Designing a minibinder against superoxide dismutase

A tyrosine on one of the target's helices marks this binding site, offering both an aromatic ring to pack against and a hydroxyl for hydrogen bonding. The target is superoxide dismutase, the enzyme that converts superoxide into oxygen and hydrogen peroxide.

Target sequence: MAQVHEQKAAAGSQTKHTLPELPYDFGALEPYIDTQTMQIHHGKHHQAYVTNLNNALNKHPELLNKSLEDLLRGISSIPEDIRTAVRNHGGGHHNHSLFWTIMAPAGKGGGGEPTGALVDAIKRTFGDFAKFKEQLSAAATSQFGSGWAWLTVSNGKLEIAGRPNQDSSLMENKTPILGLDVWEHAYYLKYQNRRPDYATAWWNVVNWREVGRRYDAAK

Starting binder, 63 residues: MKHKLTLEEDVKLSLKMLKLYRENKREGKFKNERDYKNTERELVDDIEMIKKDSGGKLNHYKI

Structure prediction before any mutation:
């Protein structure tokens, strides 16, 4: 699906998962990500993933005690009647929750280069920061249809992978630490079919402090 | 906190996106015809759902 829309909650449903607040104003990522995109992306699309995830979990109340990460890591154990919904909407909720945190306003936490242990990991895996950026950008621009380009950690090692739709790296026991959303709703109002321009602009808002913190926790 | 989009703001932005998709299709900027057709249909369906959710109050917005 290229777009996800909020389904109204059933009467008597529970709302275990909630839409996290943005850590900055909707306009804070201008001119790289436009204000209207942030309003729709957070307030409509991410909210829909949250609502639809809660609706699915309410069909199996025993799952209300599981964290989002546990649901995704254990996706094969999710009851078959809701497994696709949990994969898609749980993935969407997790992916976007990460996405807001690994961005920040340019020059106020956004942009620049990684610091700390992540620097050495990037050099060991990709050669240098410029080569890493090239490979992640290529993963983003080559992702066919809707999806994400991810930097993940697994057994202490970094990997770049494109993933379709909202598929979470957690389903393969890989921990995402940086991702670029290349669903059309993420960029089309400002960039239309120019996904490479969007990817180039996005580097100006990457919050390397947060990515570094996530690397340190996952390594 | 910035306020959540209203149904009217949502339909206006969705129509803006649909207009951009149609203009780019006319200018030959879409390379995958199936993806264009699927995306256009989903935007139209989204706009119709927003109108339905408004109780018909937004029906004057034309696709």
């Amino acid at each position: 699906m290229a777009q996800v829309h909020e389904q109204k909650a059933a009467a008597g449903s529970q709302t275990k998962h909630t839409l996290p607040e943005l850590p900055y104003d909707f306009g804070a990522l201008e001119p790289y990500i436009d204000t209207q995109t942030m309003q729709i992306h957070h307030g409509k699309h991410h909210q829909a993933y949250v609502t639809n995830l809660n609706n699915a979990l309410n069909k199996h109340p025993e799952l209300l005690n599981k964290s989002l990460e546990d649901l995704l890591r254990g996706i094969s154990s999710i009851p078959e009647d809701i497994r696709t919904a949990v994969r898609n909407h749980g993935g969407g909720h997790h992916n976007h929750s990460l996405f807001w945190t690994i961005m920040a306003p340019a020059g106020k936490g956004g942009g620049g280069e990684p610091t700390g242990a992540l620097v050495d990991a990037i050099k060991r895996t990709f050669g240098d920061f410029a080569k890493f950026k090239e490979q992640l950008s290529a993963a983003a621009t080559s992702q066919f249809g809707s999806g994400w380009a991810w930097l993940t950690v697994s057994n202490g090692k970094l990997e770049i992978a494109g993933r379709p739709n909202q598929d979470s790296s957690l389903m393969e026991n890989k921990t995402p630490i940086l991702g670029l959303d290349v669903w059309e709703h993420a960029y089309y109002l400002k960039y239309q079919n120019r996904r490479p321009d969007y990817a180039t602009a996005w580097w100006n808002v990457v919050n390397w402090r947060e990515v570094g913190r996530r690397y340190d926790a996952a390594k | 906190m910035k306020h959540k989009l209203t149904l009217e703001e949502d339909v206006k932005l969705s129509l803006k996106m649909l207009k951009l998709y149609r203009e780019n299709k006319r200018e030959g900027k879409f390379k995958n015809e199936r993806d264009y057709k699927n995306t256009e249909r989903e935007l139209v369906d989204d706009i119709e759902m927003i109108k339905k959710d408004s109780g018909g109050k937004l029906n004057h917005y034309k696709i």

All structures and binding effects described here are computed, and none is measured.

The tyrosine is target Y188. The starting binder's first helix runs past target Q36, I40 and K44 toward Y188 and L189, while its second helix reaches K44 and the target's N-terminal segment. Each candidate makes one change to the best design so far and is compared with it.

1. M to I at position 17: predicted binding deteriorates versus the starting design. Binder M17, in the first helix, rests against target Y188 and L189, whereas the isoleucine variant cannot be placed with confidence. Both side chains are hydrophobic, so shape may be the issue: isoleucine branches next to the backbone and lacks methionine's flexible reach. M17 stays.

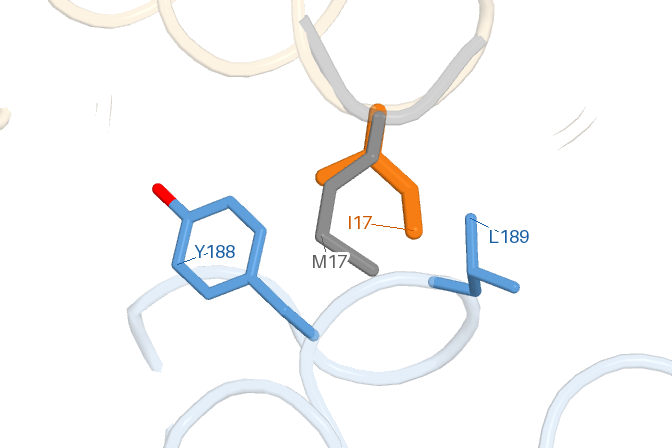
M to I at position 17, laid onto the earlier pose, with the old side chain gray, the new one orange and target Y188 and L189 blue. These views use one predicted model apiece and draw its polar contacts as dashes; a bond that most other predictions lack is treated as absent in the text.

2. The candidate with D to Y at position 53 shows a loss in predicted affinity. Binder D53, in the second helix, has no consistent contact with the target, and the variant has no reliable pose. The contacts do not explain this loss, and D53 is retained.

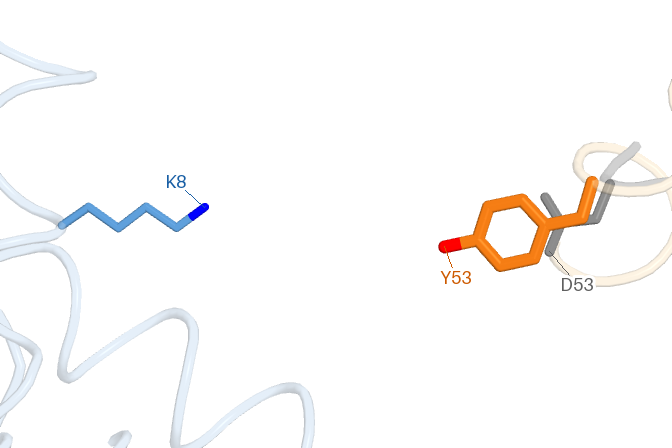
D to Y at position 53, shown with target K8.

3. Changing L to H at position 5 severely compromises modelled affinity. Binder L5 lies in the loop before the first helix, tucked against target Q39 and I40. With histidine, the binder's placement becomes uncertain. A polar ring is probably a poor substitute for leucine beside the hydrocarbon side chain of I40, and the change is dropped.

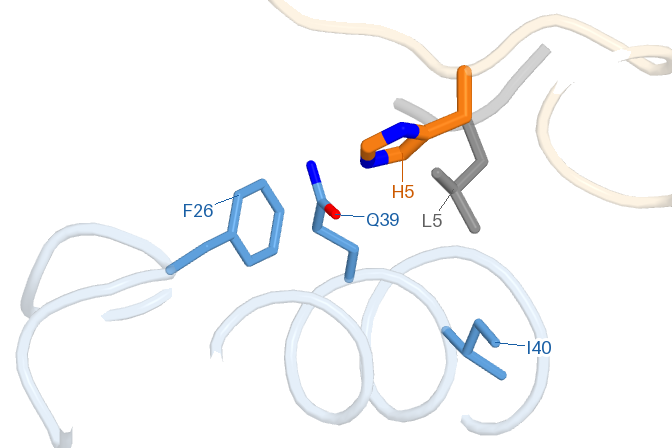
L to H at position 5, laid onto the earlier pose beside target F26, Q39 and I40.

4. H to W at position 3 is predicted to weaken binding. Binder H3, in the same loop, only grazes target F26. A larger aromatic ring could in principle cover more of that phenylalanine, yet no dependable pose emerges. So faint a starting contact leaves the cause unclear, and H3 remains.

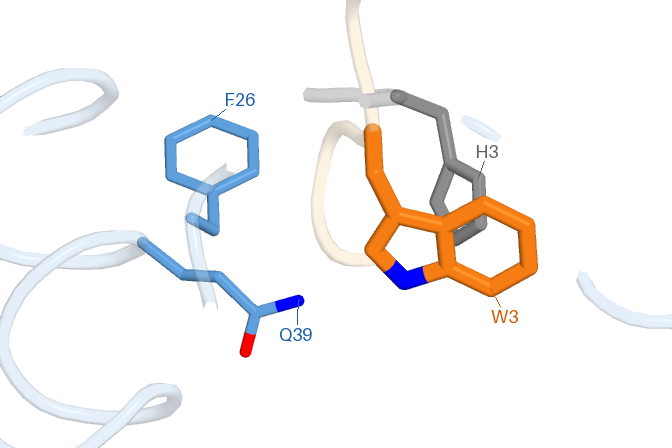
H to W at position 3, with target F26 and Q39.

5. Built into the best design so far, M to D at position 17 greatly loosens predicted binding. Methionine's packing against target Y188 and L189 gives way to an uncertain complex. Aspartate fares worse than isoleucine did, plausibly because it both shortens the side chain and brings a charge to a nonpolar surface, where shedding water is costly. M17 is kept.

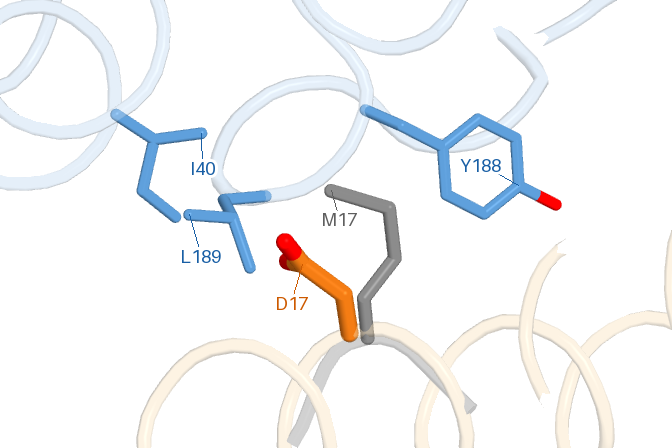
M to D at position 17, overlaid on the earlier pose with target I40, Y188 and L189.

6. D to A at position 46: computed binding deteriorates versus the best design so far. From the second helix, binder D46 forms a salt bridge with target K44, and it also touches and hydrogen-bonds to target H5. The alanine variant lacks a trustworthy pose. A methyl group can supply neither polar interaction, which may account for the loss, and D46 stays.

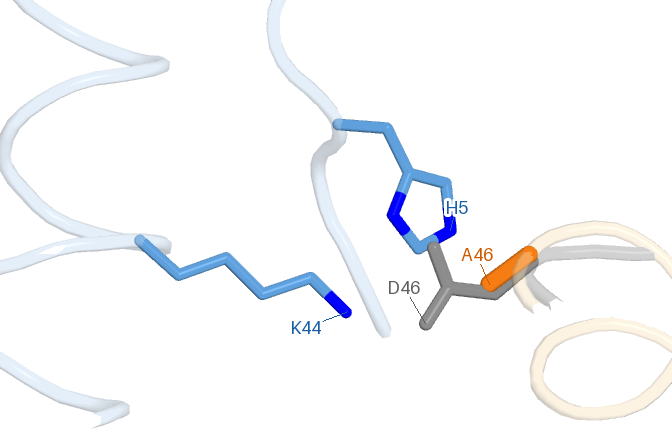
D to A at position 46, laid onto the earlier pose with target H5 and K44.

7. The candidate with L to P at position 5 shows a large loss in predicted affinity. Where leucine lay against target Q39 and I40, proline yields no convincing arrangement. It restricts the backbone and projects less far. Together with the histidine result, this suggests that the loop depends on leucine's nonpolar reach, and L5 is retained.

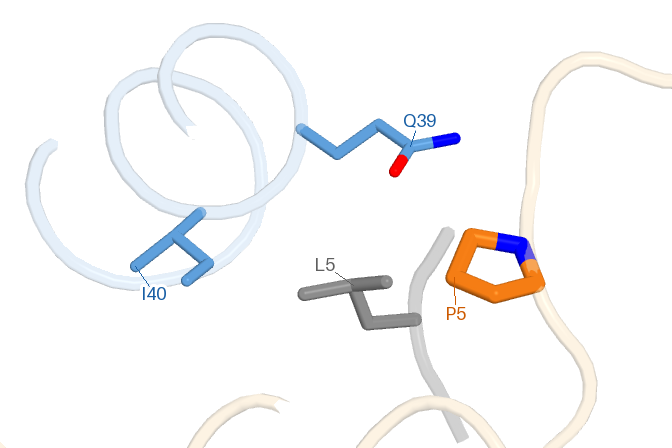
L to P at position 5, beside target Q39 and I40.

8. Changing Y to T at position 21 sharply compromises expected affinity. Binder Y21, in the first helix, leans on target E184 and Y188, while the threonine variant cannot be positioned reliably. The missing ring need not be the cause: threonine is polar and branched at its beta carbon, and may itself suit this helical position poorly. The change is set aside.

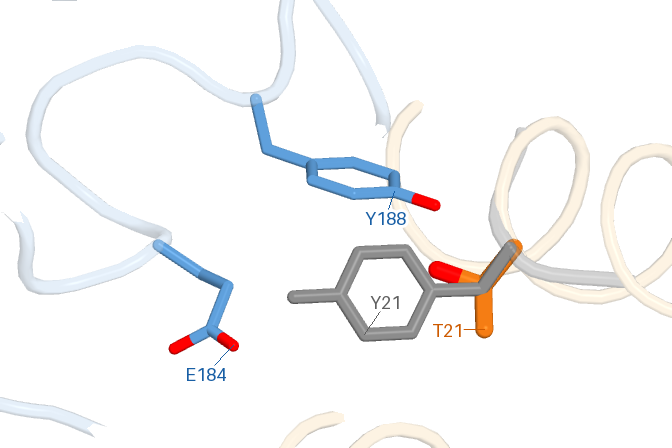
Y to T at position 21, overlaid on the earlier pose with target E184 and Y188.

9. D to M at position 10 is predicted to strengthen binding greatly. Binder D10, in the first helix, touches target K44 and forms a salt bridge with it. Methionine gives up that charge pair and lies against target G43 and K44. Glycine leaves the helix surface exposed and lysine has a long hydrocarbon stem, so a flexible nonpolar chain plausibly fits well here. The pose also shifts: binder L20 meets target Y188, binder N24 hydrogen-bonds to target Q192, and binder D35 approaches the like charge of target E184, a possible cost. This candidate becomes the best design so far.

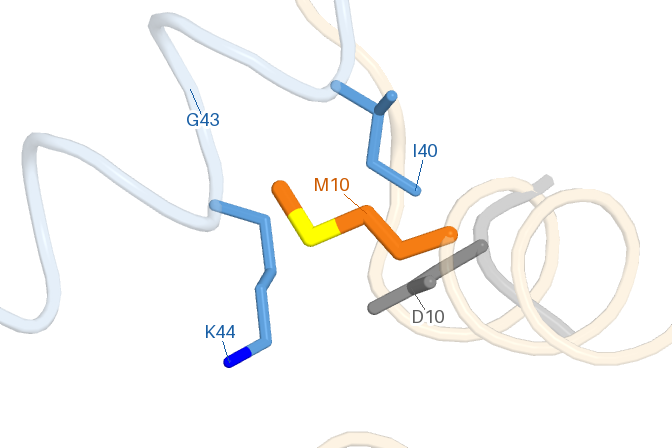
D to M at position 10, with target I40, G43 and K44.

10. Introduced into that design, L to M at position 13 loosens modelled binding by a wide margin. Binder L13, in the first helix, spans target Q36, I40 and L189, but methionine reaches only Q36. Elsewhere, binder E42 gains contact with target H45, while binder N24 loses its hydrogen bond to target Q192 and binder D46 its salt bridge to target K44. Leucine's forked tip seems to fill this space better than an unbranched chain, and L13 stays.

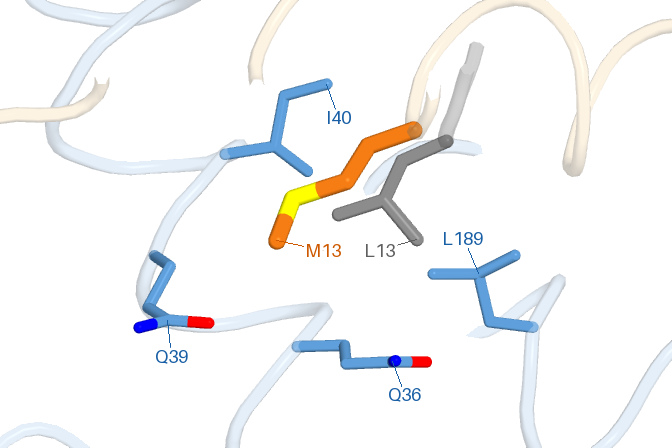
L to M at position 13, among target Q36, Q39, I40 and L189.

11. N to L at position 24: predicted binding deteriorates steeply versus the best design so far. Binder N24, late in the first helix, hydrogen-bonds to target Y188 and Q192, and with leucine the pose is uncertain. Leucine is similar in size, but its side chain cannot form hydrogen bonds, so the amide is probably what matters. N24 is kept.

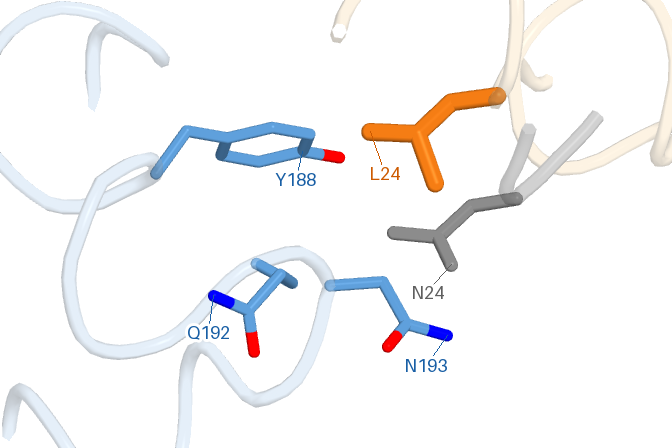
N to L at position 24, with target Y188, Q192 and N193.

12. The candidate with L to F at position 43 shows a gain in predicted affinity. Binder L43, in the second helix, makes no lasting target contact, whereas phenylalanine reaches target E184, H185 and Y188. Its larger ring appears to close a gap beside the histidine and tyrosine rings. The pose shifts too, bringing binder M10 onto target I40 and binder F30 onto target N193 and R194. Binder M17, Y21 and K29 lose their packing against target Y188, E184 and N193, respectively. F43 is carried forward with M10.

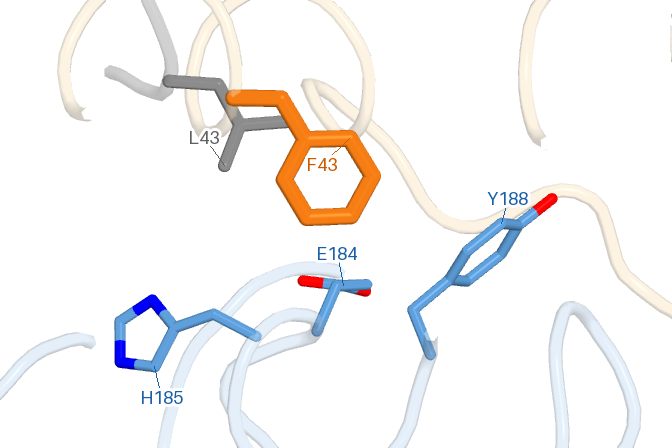
L to F at position 43, with target E184, H185 and Y188.

13. Changing R to N at position 34 leaves computed affinity about the same. Binder R34, in the second helix, lies against target F144, hydrogen-bonds to the backbone of target T141 and has a backbone hydrogen bond with target N193. Asparagine keeps only the F144 contact. The bond from binder N24 to target Q192 also goes, as does the contact of binder F30 with target R194. These interactions apparently add little on balance, but without a gain R34 stays.

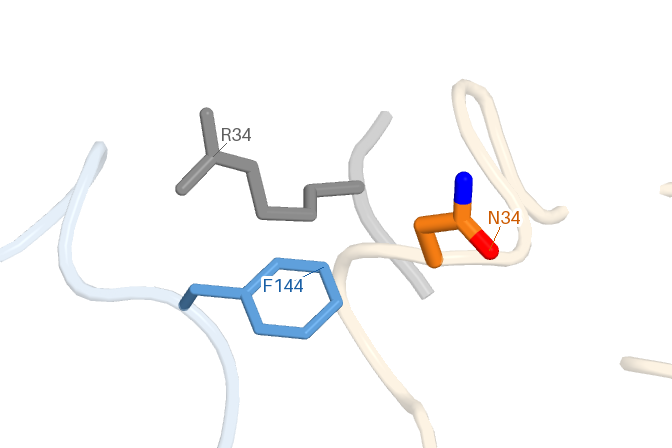
R to N at position 34 near target F144, with the old binder laid onto the new pose.

14. T to V at position 39 is predicted to leave binding essentially unchanged. In the second helix, either residue sits against target E184, although binder F30 loses contact with target R194 in the variant. Valine replaces threonine's hydroxyl with a methyl group while keeping its outline, which suggests that the hydroxyl is dispensable. T39 remains.

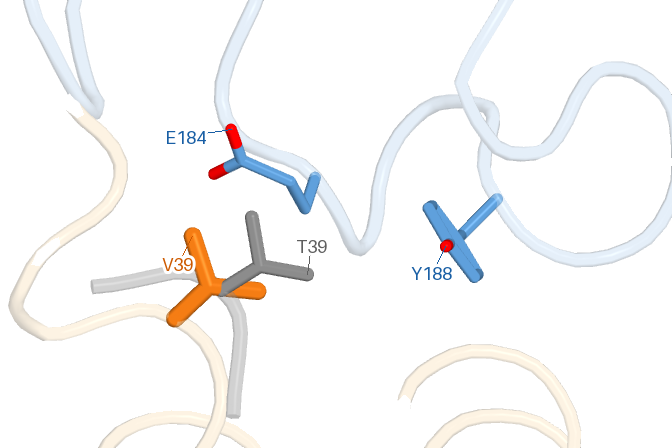
T to V at position 39, with target E184 and Y188.

15. Placed in the best design so far, L to F at position 20 loosens predicted binding. Binder L20, in the first helix, touches target Y188, and phenylalanine extends this to L189 and Q192. Binder M17 regains target Y188, while binder F30 parts from target R194. The broader contact does not explain the loss, though the rigid ring may fit less comfortably. Touching more of the target does not guarantee a better design, and L20 is retained.

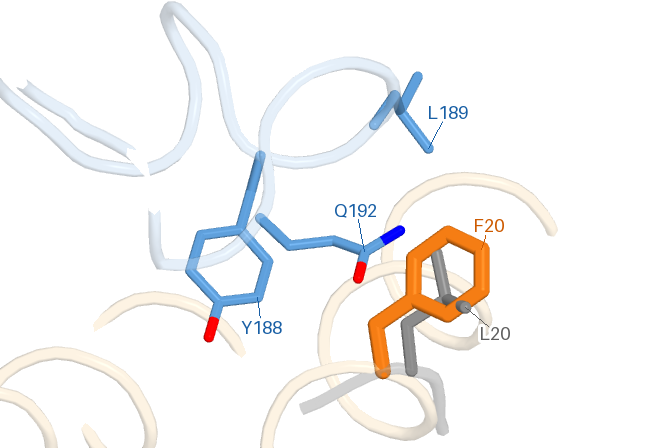
L to F at position 20, with target Y188, L189 and Q192.

16. Y to A at position 21: modelled binding improves over the best design so far. By now binder Y21 contacts only target Y188, and alanine preserves that contact. Binder M17 returns to Y188, binder N24 touches and hydrogen-bonds to target N193, and binder F30 leaves target R194. Removing the ring may let its neighbours settle. Alanine also favors helices more than threonine does, which could explain their opposite outcomes, although threonine was tried before M10 and F43 were present. A21 is carried forward.

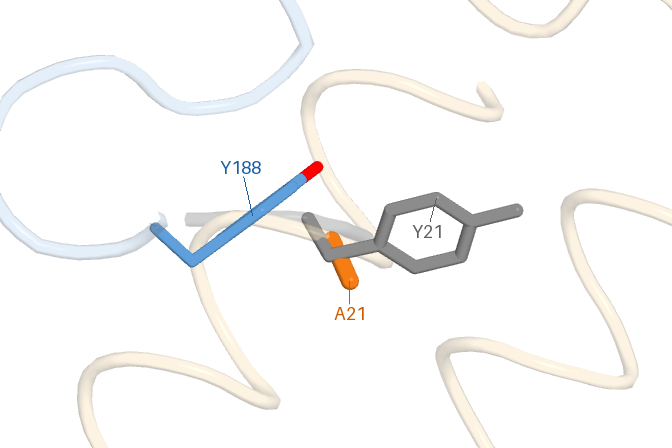
Y to A at position 21, beside target Y188.

17. The candidate with A to L at position 21 shows no appreciable change in predicted affinity. Leucine meets target Y188 just as alanine does. Binder K2 and M17 lose contact with target T35 and Y188, respectively, and binder N24 loses its hydrogen bond to target N193. The position seems to accept nonpolar, helix-favoring residues of different sizes. A21 stays.

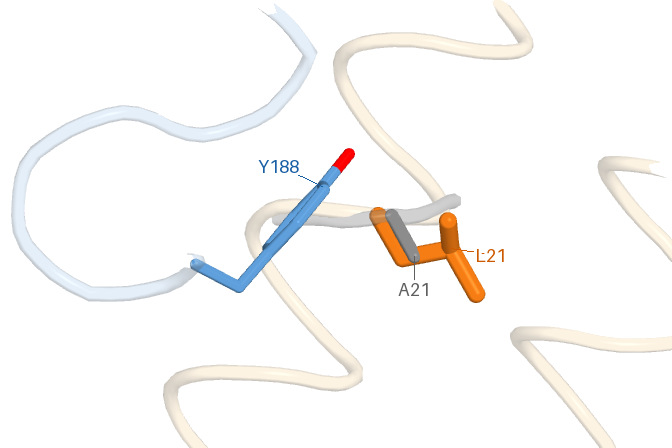
A to L at position 21, beside target Y188.

The best design overall is candidate 16, which combines D to M at position 10, L to F at position 43 and Y to A at position 21. It is predicted to bind far better than the start, and its interface is modelled with confidence.

Final sequence: MKHKLTLEEMVKLSLKMLKLARENKREGKFKNERDYKNTEREFVDDIEMIKKDSGGKLNHYKI

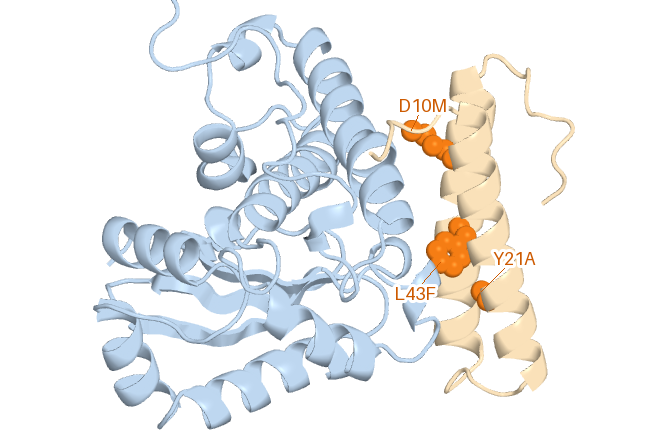
The whole final complex, with the target pale blue, the binder pale orange and the side chains that differ from the start as orange spheres.

What this target wants from a binder, according to the predictions, is well-fitted nonpolar packing in two areas. Along the target helix running from Q36 to K44, they favor leucine at binder positions 5 and 13 and methionine at position 10, even at the price of a salt bridge. Around target Y188, they favor methionine at binder position 17, leucine at 20, phenylalanine at 43 and a helix-favoring alanine or leucine at 21.

The predictions also favor polar groups beside this packing: an amide at binder position 24, hydrogen-bonded to target Y188 and N193, and a carboxylate at 46, paired with target K44 and H45. Binder E42 hydrogen-bonds to target S146 and H185 in the final model, though no candidate tests its importance. Binder positions 34 and 39 tolerate the changes tried.

The changes to avoid, on the same computed evidence, are histidine or proline at binder position 5, methionine at 13, aspartate or isoleucine at 17, threonine at 21, and nonpolar replacements at 24 or 46. Larger aromatic rings are disfavored at positions 3, 20 and 53, and added bulk of that kind is predicted to help only at 43, where it reaches a surface that leucine leaves untouched.